# Side-chain mutations in a minibinder for a glutathione S-transferase domain protein

The target is a glutathione S-transferase domain protein from Cyanophyceae.

Target sequence: MSVQADTTAPQLILHITQRSQWEQARREGIYRGDTLDTEGFIHCSTPAQIVKVANKFFFQHQELIVLWIDSRRVLVEIKYEESEPEEQYPHIYGSLNIDAVIKVIEFARGANGKFEFPPQLVGFT

Starting binder sequence: MSEYERRLQELFERLSAVLRRIAKRSGQWEAKRRLRQELMEERRRILRERGDPKAAQREFFRVFLEAVKNFPGVTEEDLRELRELEEEAARL

The predicted pose of the binder on its target:
């Protein structure tokens, strides 16, 4: 499928987490994250949203990675819900099956300490 | 997932929905962002201090519920819904 023939933005969603949490999830066979048990869903972002989210909520965190999630493989409901004024974000309403994660990348900071757009995501916005 | 865990997760989902509705209605998105950050930290603290994940989850539900009751822009109708959630949680 080409970018000209299809949109891939709704199919690819992203989740920021710590490397250790992902490694634990791989051992357990399922990913829950920090908010499933507290808000009832896993917070996700589209490629266009990812840098803003990282810099707003994860600025002081270290060893962050980005999980690339094929939304078509997620076994539970995904709802797009407003979490910022006039902007909707994908939320996964349940535990995330590991095989929905198709790629993992490190989320690097620039020299000013802010997260920068991952070059691997060029073409997905 | 046990029946208890499923019911409690549903209560968390409903509580989160109430908070989003209040924030949207009242324009209190900055307050919601701050509360989310505080709740993430409180959740981690409770998990570190409790040896029982089930007890930690129940304690956190109470903390989250109380925070929403005090959120700017909450109405009496919201408080009735929050009381219903509180009563349902007590029956688990």
């Amino acid at each position: 499928m080409s970018v000209q023939a299809d949109t891939t933005a709704p199919q690819l969603i992203l989740h920021i987490t710590q490397r250790s949490q992902w490694e634990q999830a791989r051992r357990e066979g399922i990913y829950r994250g920090d908010t499933l048990d507290t808000e009832g869903f896993i917070h996700c972002s589209t490629p266009a949203q990812i840098v803003k989210v990282a810099n707003k909520f994860f600025f002081q965190h270290q060893e962050l990675i980005v999980l690339w999630i094929d939304s078509r493989r997620v076994l539970v409901e995904i709802k797009y819900e407003e979490s910022e004024p006039e902007e909707q974000y994908p939320h996964i309403y349940g535990s995330l099956n590991i095989d929905a994660v198709i790629k993992v990348i490190e989320f690097a900071r620039g020299a000013n300490g802010k997260f920068e757009f991952p070059p691997q995501l060029v073409g997905f916005t | 997932m046990s029946e208890y865990e499923r019911r409690l997760q549903e209560l968390f989902e409903r509580l989160s929905a109430v908070l989003r509705r209040i924030a949207k209605r009242s324009g209190q998105w900055e307050a919601k962002r701050r509360l989310r950050q505080e709740l993430m930290e409180e959740r981690r603290r409770i998990l570190r201090e409790r040896g029982d994940p089930k007890a930690a989850q129940r304690e956190f539900f109470r903390v989250f519920l109380e925070a929403v009751k005090n959120f700017p822009g909450v109405t009496e109708e919201d408080l009735r819904e929050l009381r219903e959630l509180e009563e349902e949680a007590a029956r688990l």

Every structure and binding outcome here is a computed prediction, not a measurement.

## Trial 1: R20M

Arg20, in the binder's first helix, becomes methionine. The starting design cannot be placed reliably on the target, so its contacts are unknown. The R20M variant is predicted to be a worse binder than the start. Its placement is also uncertain, though losing the positive charge may matter.

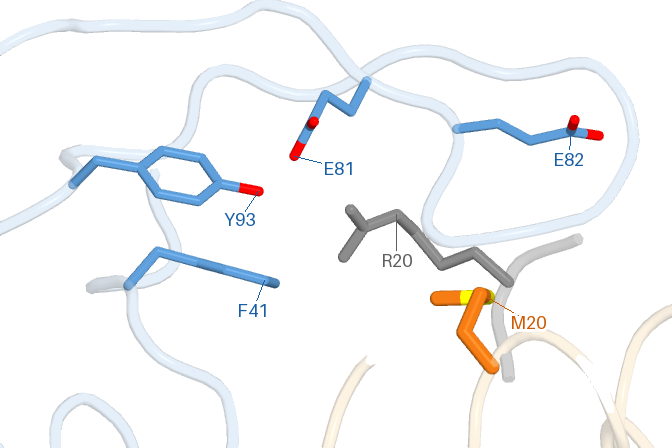
R20M, with the old side chain in gray, the new one in orange, and target Phe41, Glu81, Glu82 and Tyr93 in blue. The close-ups each come from a single predicted structure, whose polar contacts are dashed; the discussion ignores those that don't recur across predictions.

## Trial 2: R20I

The same arginine becomes isoleucine, a branched hydrophobic residue. Taken on its own, R20I appears to disfavor binding in the model. No dependable contacts emerge, but both nonpolar replacements suggest that hydrophobic bulk cannot stand in for arginine.

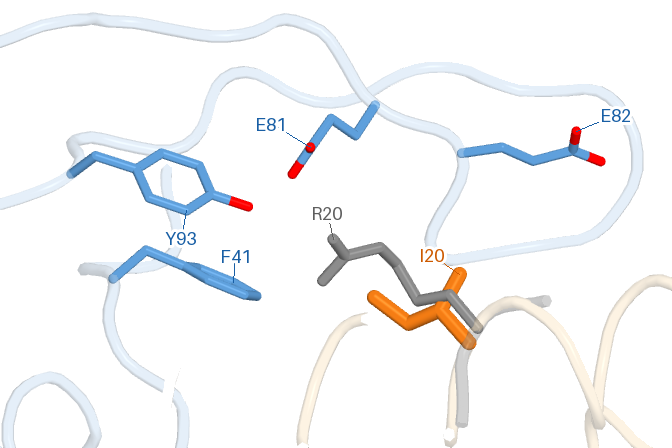
R20I, with target Phe41, Glu81, Glu82 and Tyr93.

## Trial 3: Q57T

Gln57, in the binder's third helix, becomes the shorter threonine. With Q57T in place, predicted binding stays about level, and glutamine is retained. Thr57 only grazes target Asp37, probably too lightly to matter.

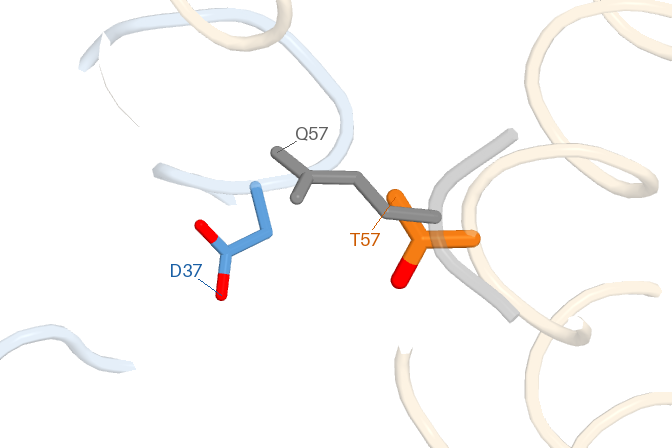
Q57T, with target Asp37.

## Trial 4: W29L

Trp29, in the binder's second helix, becomes leucine. If W29L is introduced, the predicted verdict for binding is impairment. The complex remains poorly defined, but leucine may lack the broad surface that tryptophan's rings offer.

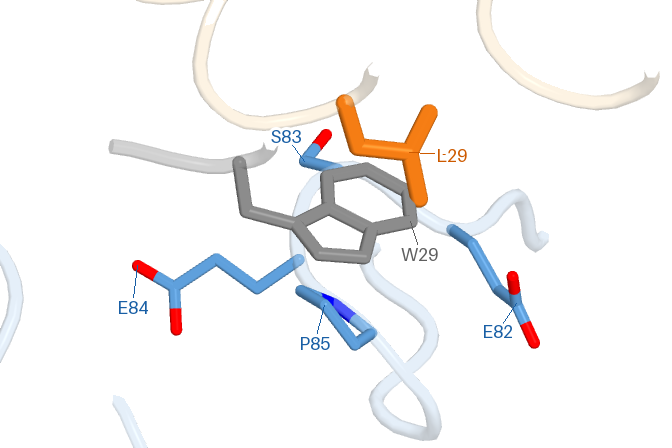
W29L, with target Glu82, Ser83, Glu84 and Pro85.

## Trial 5: I46L

Ile46, in the binder's second helix, becomes its isomer leucine. Honestly, the I46L mutant looks like a wash in the prediction, and isoleucine stays. There are no reliable contacts to interpret, though the swap preserves size and hydrophobicity.

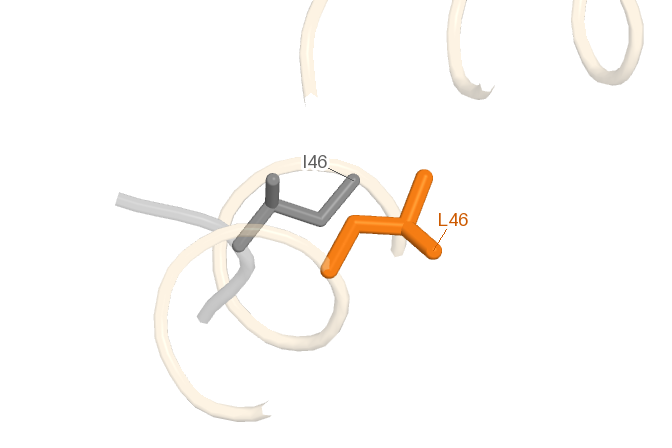
I46L, with no target residue near enough to draw.

## Trial 6: R33E

Arg33, in the binder's second helix, becomes glutamate, reversing its charge. The R33E variant is expected to bind the target less well than the best design so far, which is still the start. Its position is unresolved, so an unwelcome negative charge is only a possible explanation.

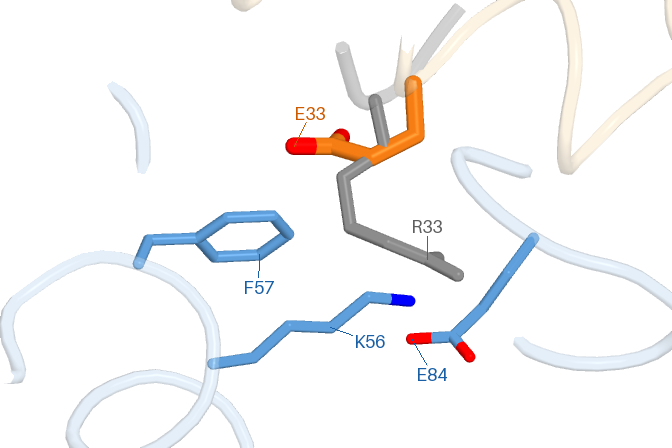
R33E, with target Lys56, Phe57 and Glu84.

## Trial 7: K24L

Lys24, in the binder's first helix, becomes leucine. By itself, K24L appears to disfavor modelled binding. No trustworthy contacts are available, but as at position 20, a positive charge may be useful here.

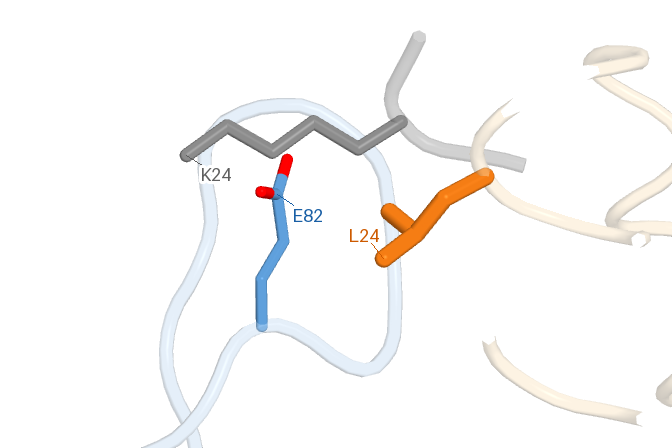
K24L, with target Glu82.

## Trial 8: W29A

Binder Trp29 becomes alanine, a small residue that favors helices. With W29A in place, predicted binding falls. The binder's placement stays uncertain; presumably helix preference cannot compensate for the missing rings.

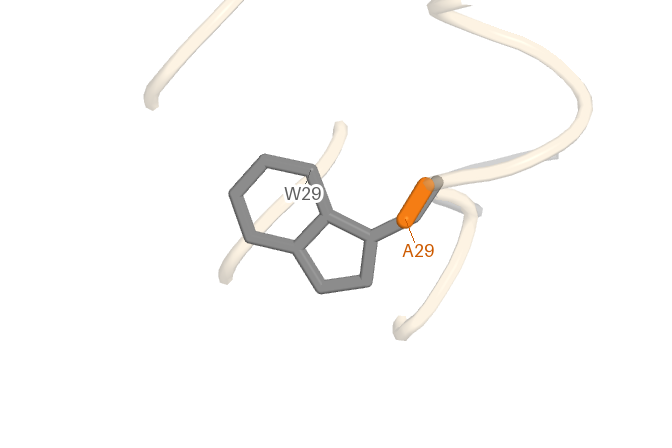
W29A, with the old binder laid onto the new pose and no target residue near enough to draw.

## Trial 9: W29D

Binder Trp29 becomes the short, acidic aspartate. If W29D is introduced, binding is expected to suffer. The model again gives no clear arrangement. Since uncharged replacements also do worse, lost aromatic surface is a likelier common cause than charge.

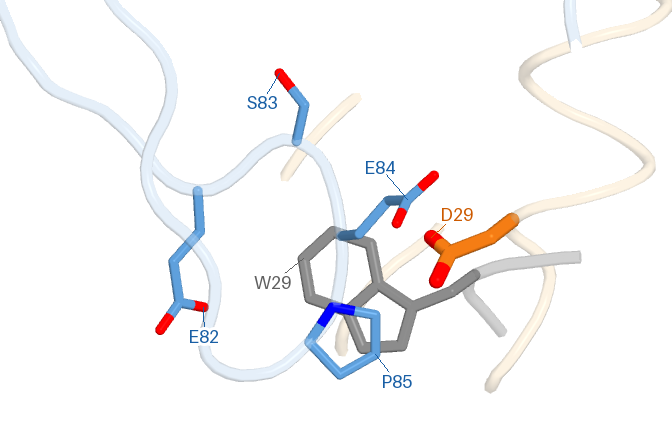
W29D, with target Glu82, Ser83, Glu84 and Pro85.

## Trial 10: W29N

Binder Trp29 becomes asparagine, aspartate's neutral counterpart. The W29N mutant looks like a step backward for predicted binding. Its contacts cannot be assigned, but nonpolar, small, acidic and polar substitutes all point toward a need for tryptophan's size and shape.

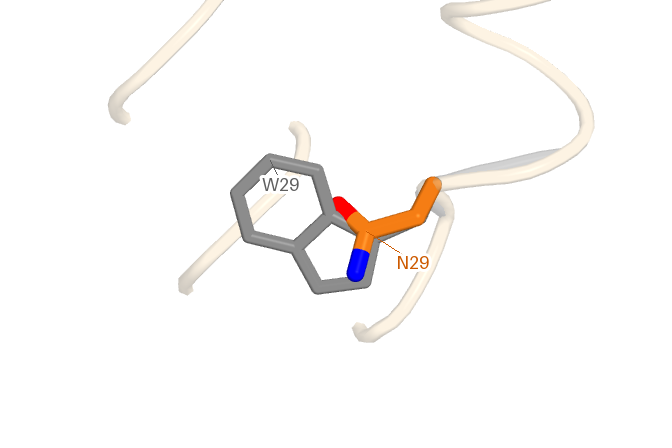
W29N, with the old binder laid onto the new pose and no target residue within drawing range.

## Trial 11: R44K

Arg44, in the binder's second helix, becomes lysine. The R44K variant is predicted to be about as good a binder as the start, which remains the best design so far. Lys44 makes no consistent contact with the target, and the conserved charge may explain why little changes.

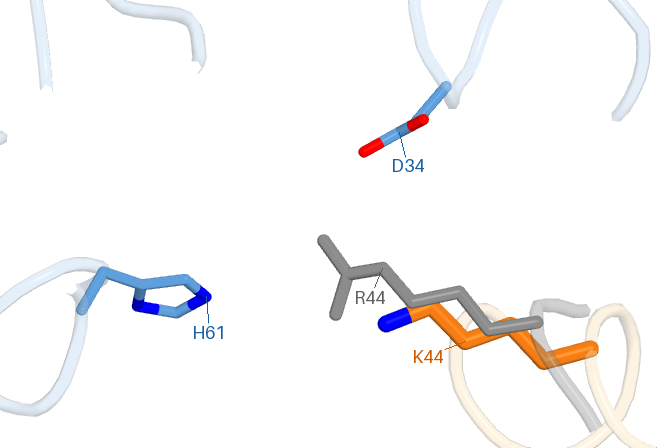
R44K, with target Asp34 and His61.

## Trial 12: F60H

Phe60, in the binder's third helix and with no known partners, becomes histidine. Taken on its own, F60H appears to favor binding in the model, and it is carried forward.

The binder now has a credible position, with His60 resting against target Thr38 in a loop. Histidine keeps a flat ring but is smaller and more polar. That may suit a threonine flanked by the target's acidic Asp37 and Glu39.

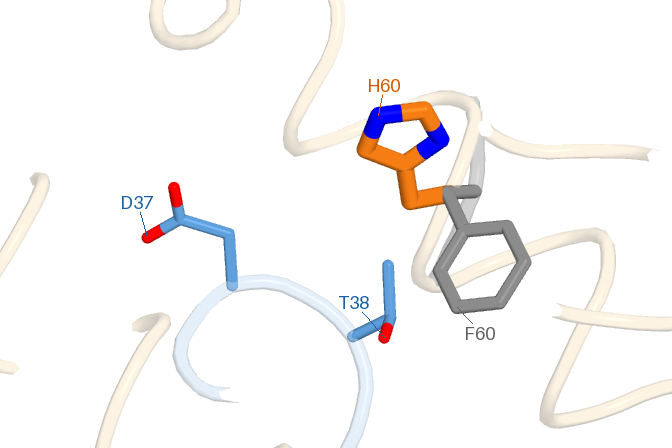
F60H, with target Asp37 and Thr38.

## Trial 13: R20D

In the F60H design, binder Arg20 lies against target strand residues Glu81 and Glu82, forming a salt bridge with Glu81. It now becomes aspartate. With R20D in place, predicted binding falls sharply, so arginine stays.

The complex is no longer well defined. Aspartate cannot form that salt bridge, and its negative charge probably repels the glutamates. Methionine and isoleucine remove the positive charge without reversing it, which fits their milder losses, although they are tested on the starting design.

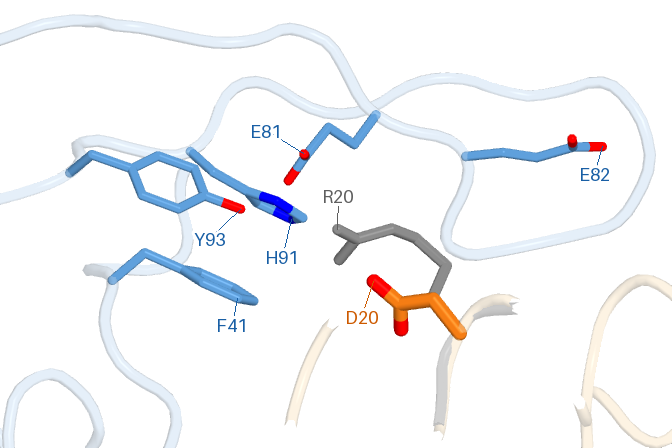
R20D laid onto the earlier design's pose, with target Phe41, Glu81, Glu82, His91 and Tyr93.

## Trial 14: R33W

Binder Arg33, which contacts Lys56 and Phe57 on a target helix, becomes tryptophan. If R33W is introduced, the computed verdict for binding is improvement, and it joins F60H in the best design so far.

Trp33 keeps both partners, reaches target Ser83 and Glu84, and forms a hydrogen bond to the Ser83 backbone. Its broad rings plausibly fill the space between helix and strand better. Read alongside R33E, this suggests that the site rewards bulk and does not require a positive charge.

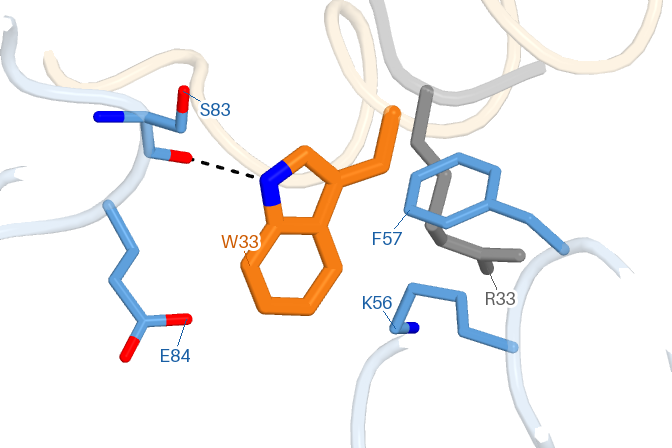
R33W, with target Lys56, Phe57, Ser83 and Glu84.

## Trial 15: R36K

Arg36, in the binder's second helix, touches target His43 and Phe57 and forms a hydrogen bond to His43. It becomes lysine. In the prediction, the R36K mutant looks like a step backward, and it is dropped.

Lys36 keeps both interactions with His43 but loses Phe57. Elsewhere, binder Trp33 loses contact with target Glu84, and binder Arg43 loses its hydrogen bond to the backbone of target Asp34. Charge alone seems insufficient: arginine's longer reach and flat tip may help seat the whole helix.

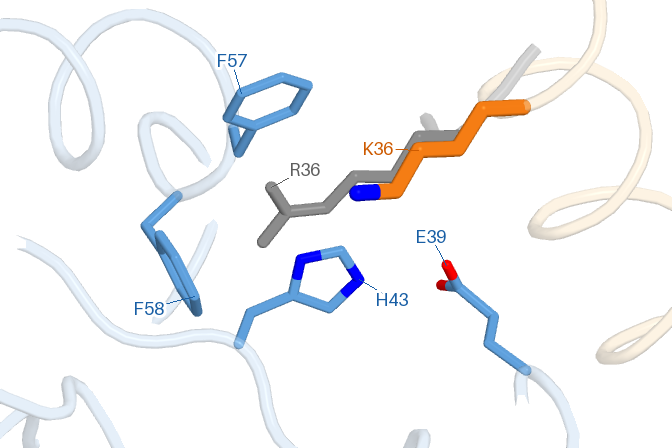
R36K, with target Glu39, His43, Phe57 and Phe58.

## Trial 16: R43Y

Arg43, in the binder's second helix, sits against target Asp34, making a salt bridge to its side chain and a hydrogen bond to its backbone. It becomes tyrosine. The R43Y variant is predicted to be a far better binder than the best design so far, and it is kept.

Tyr43 leans on target Thr38, and binder Arg36 gains a salt bridge with target Glu39. Meanwhile, binder Gln9 and Phe12 lose contact with target Leu36 and Asp37 respectively, and binder Trp33 loses its hydrogen bond to target Ser83. A second ring against Thr38 and the new salt bridge may outweigh these losses, though the contacts alone do not explain so large a gain.

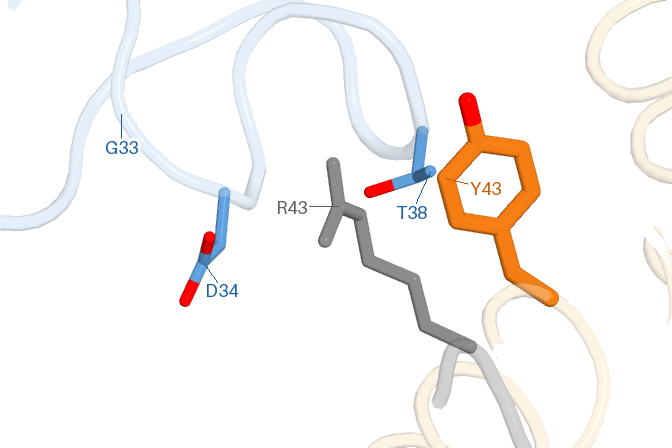
R43Y, with target Gly33, Asp34 and Thr38.

## The resulting design

The overall best design is R33W+R43Y+F60H. It has a confidently modelled interface and is predicted to bind far better than the start.

Final binder sequence: MSEYERRLQELFERLSAVLRRIAKRSGQWEAKWRLRQELMEEYRRILRERGDPKAAQREHFRVFLEAVKNFPGVTEEDLRELRELEEEAARL

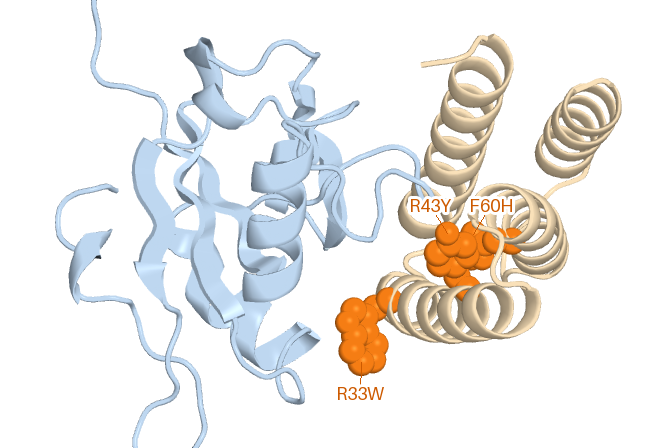
The final complex, with the target in pale blue, the binder in pale orange, and the side chains changed by R33W+R43Y+F60H as orange spheres.

## What this target wants from a binder

The predictions favor positive side chains facing the target's acidic residues. Binder Arg20, Lys24, Arg36 and Arg44 form salt bridges with target Glu81, Glu82, Glu39 and Asp34 respectively. Position 36 prefers arginine to lysine, whereas position 44 accepts either in the starting design.

They also favor rings at particular sites. Binder Trp29 covers target Glu82 through Pro85, binder Trp33 meets target Lys56 and Phe57, and the polar rings of binder Tyr43 and His60 both rest on target Thr38.

Nearby, binder Ser16 and Gln57 form hydrogen bonds to the target backbone at Glu39 and Asp37, while binder Phe12 and Glu13 add contacts with target loops. Their importance is less certain, since only Gln57 is varied, with little effect.

The predictions argue against removing the positive charge at binder position 20 or 24, and especially against reversing it at 20. They also discourage shrinking Trp29 or placing glutamate at 33. An existing salt bridge is not always worth keeping, however: at position 43 they strongly favor tyrosine over arginine.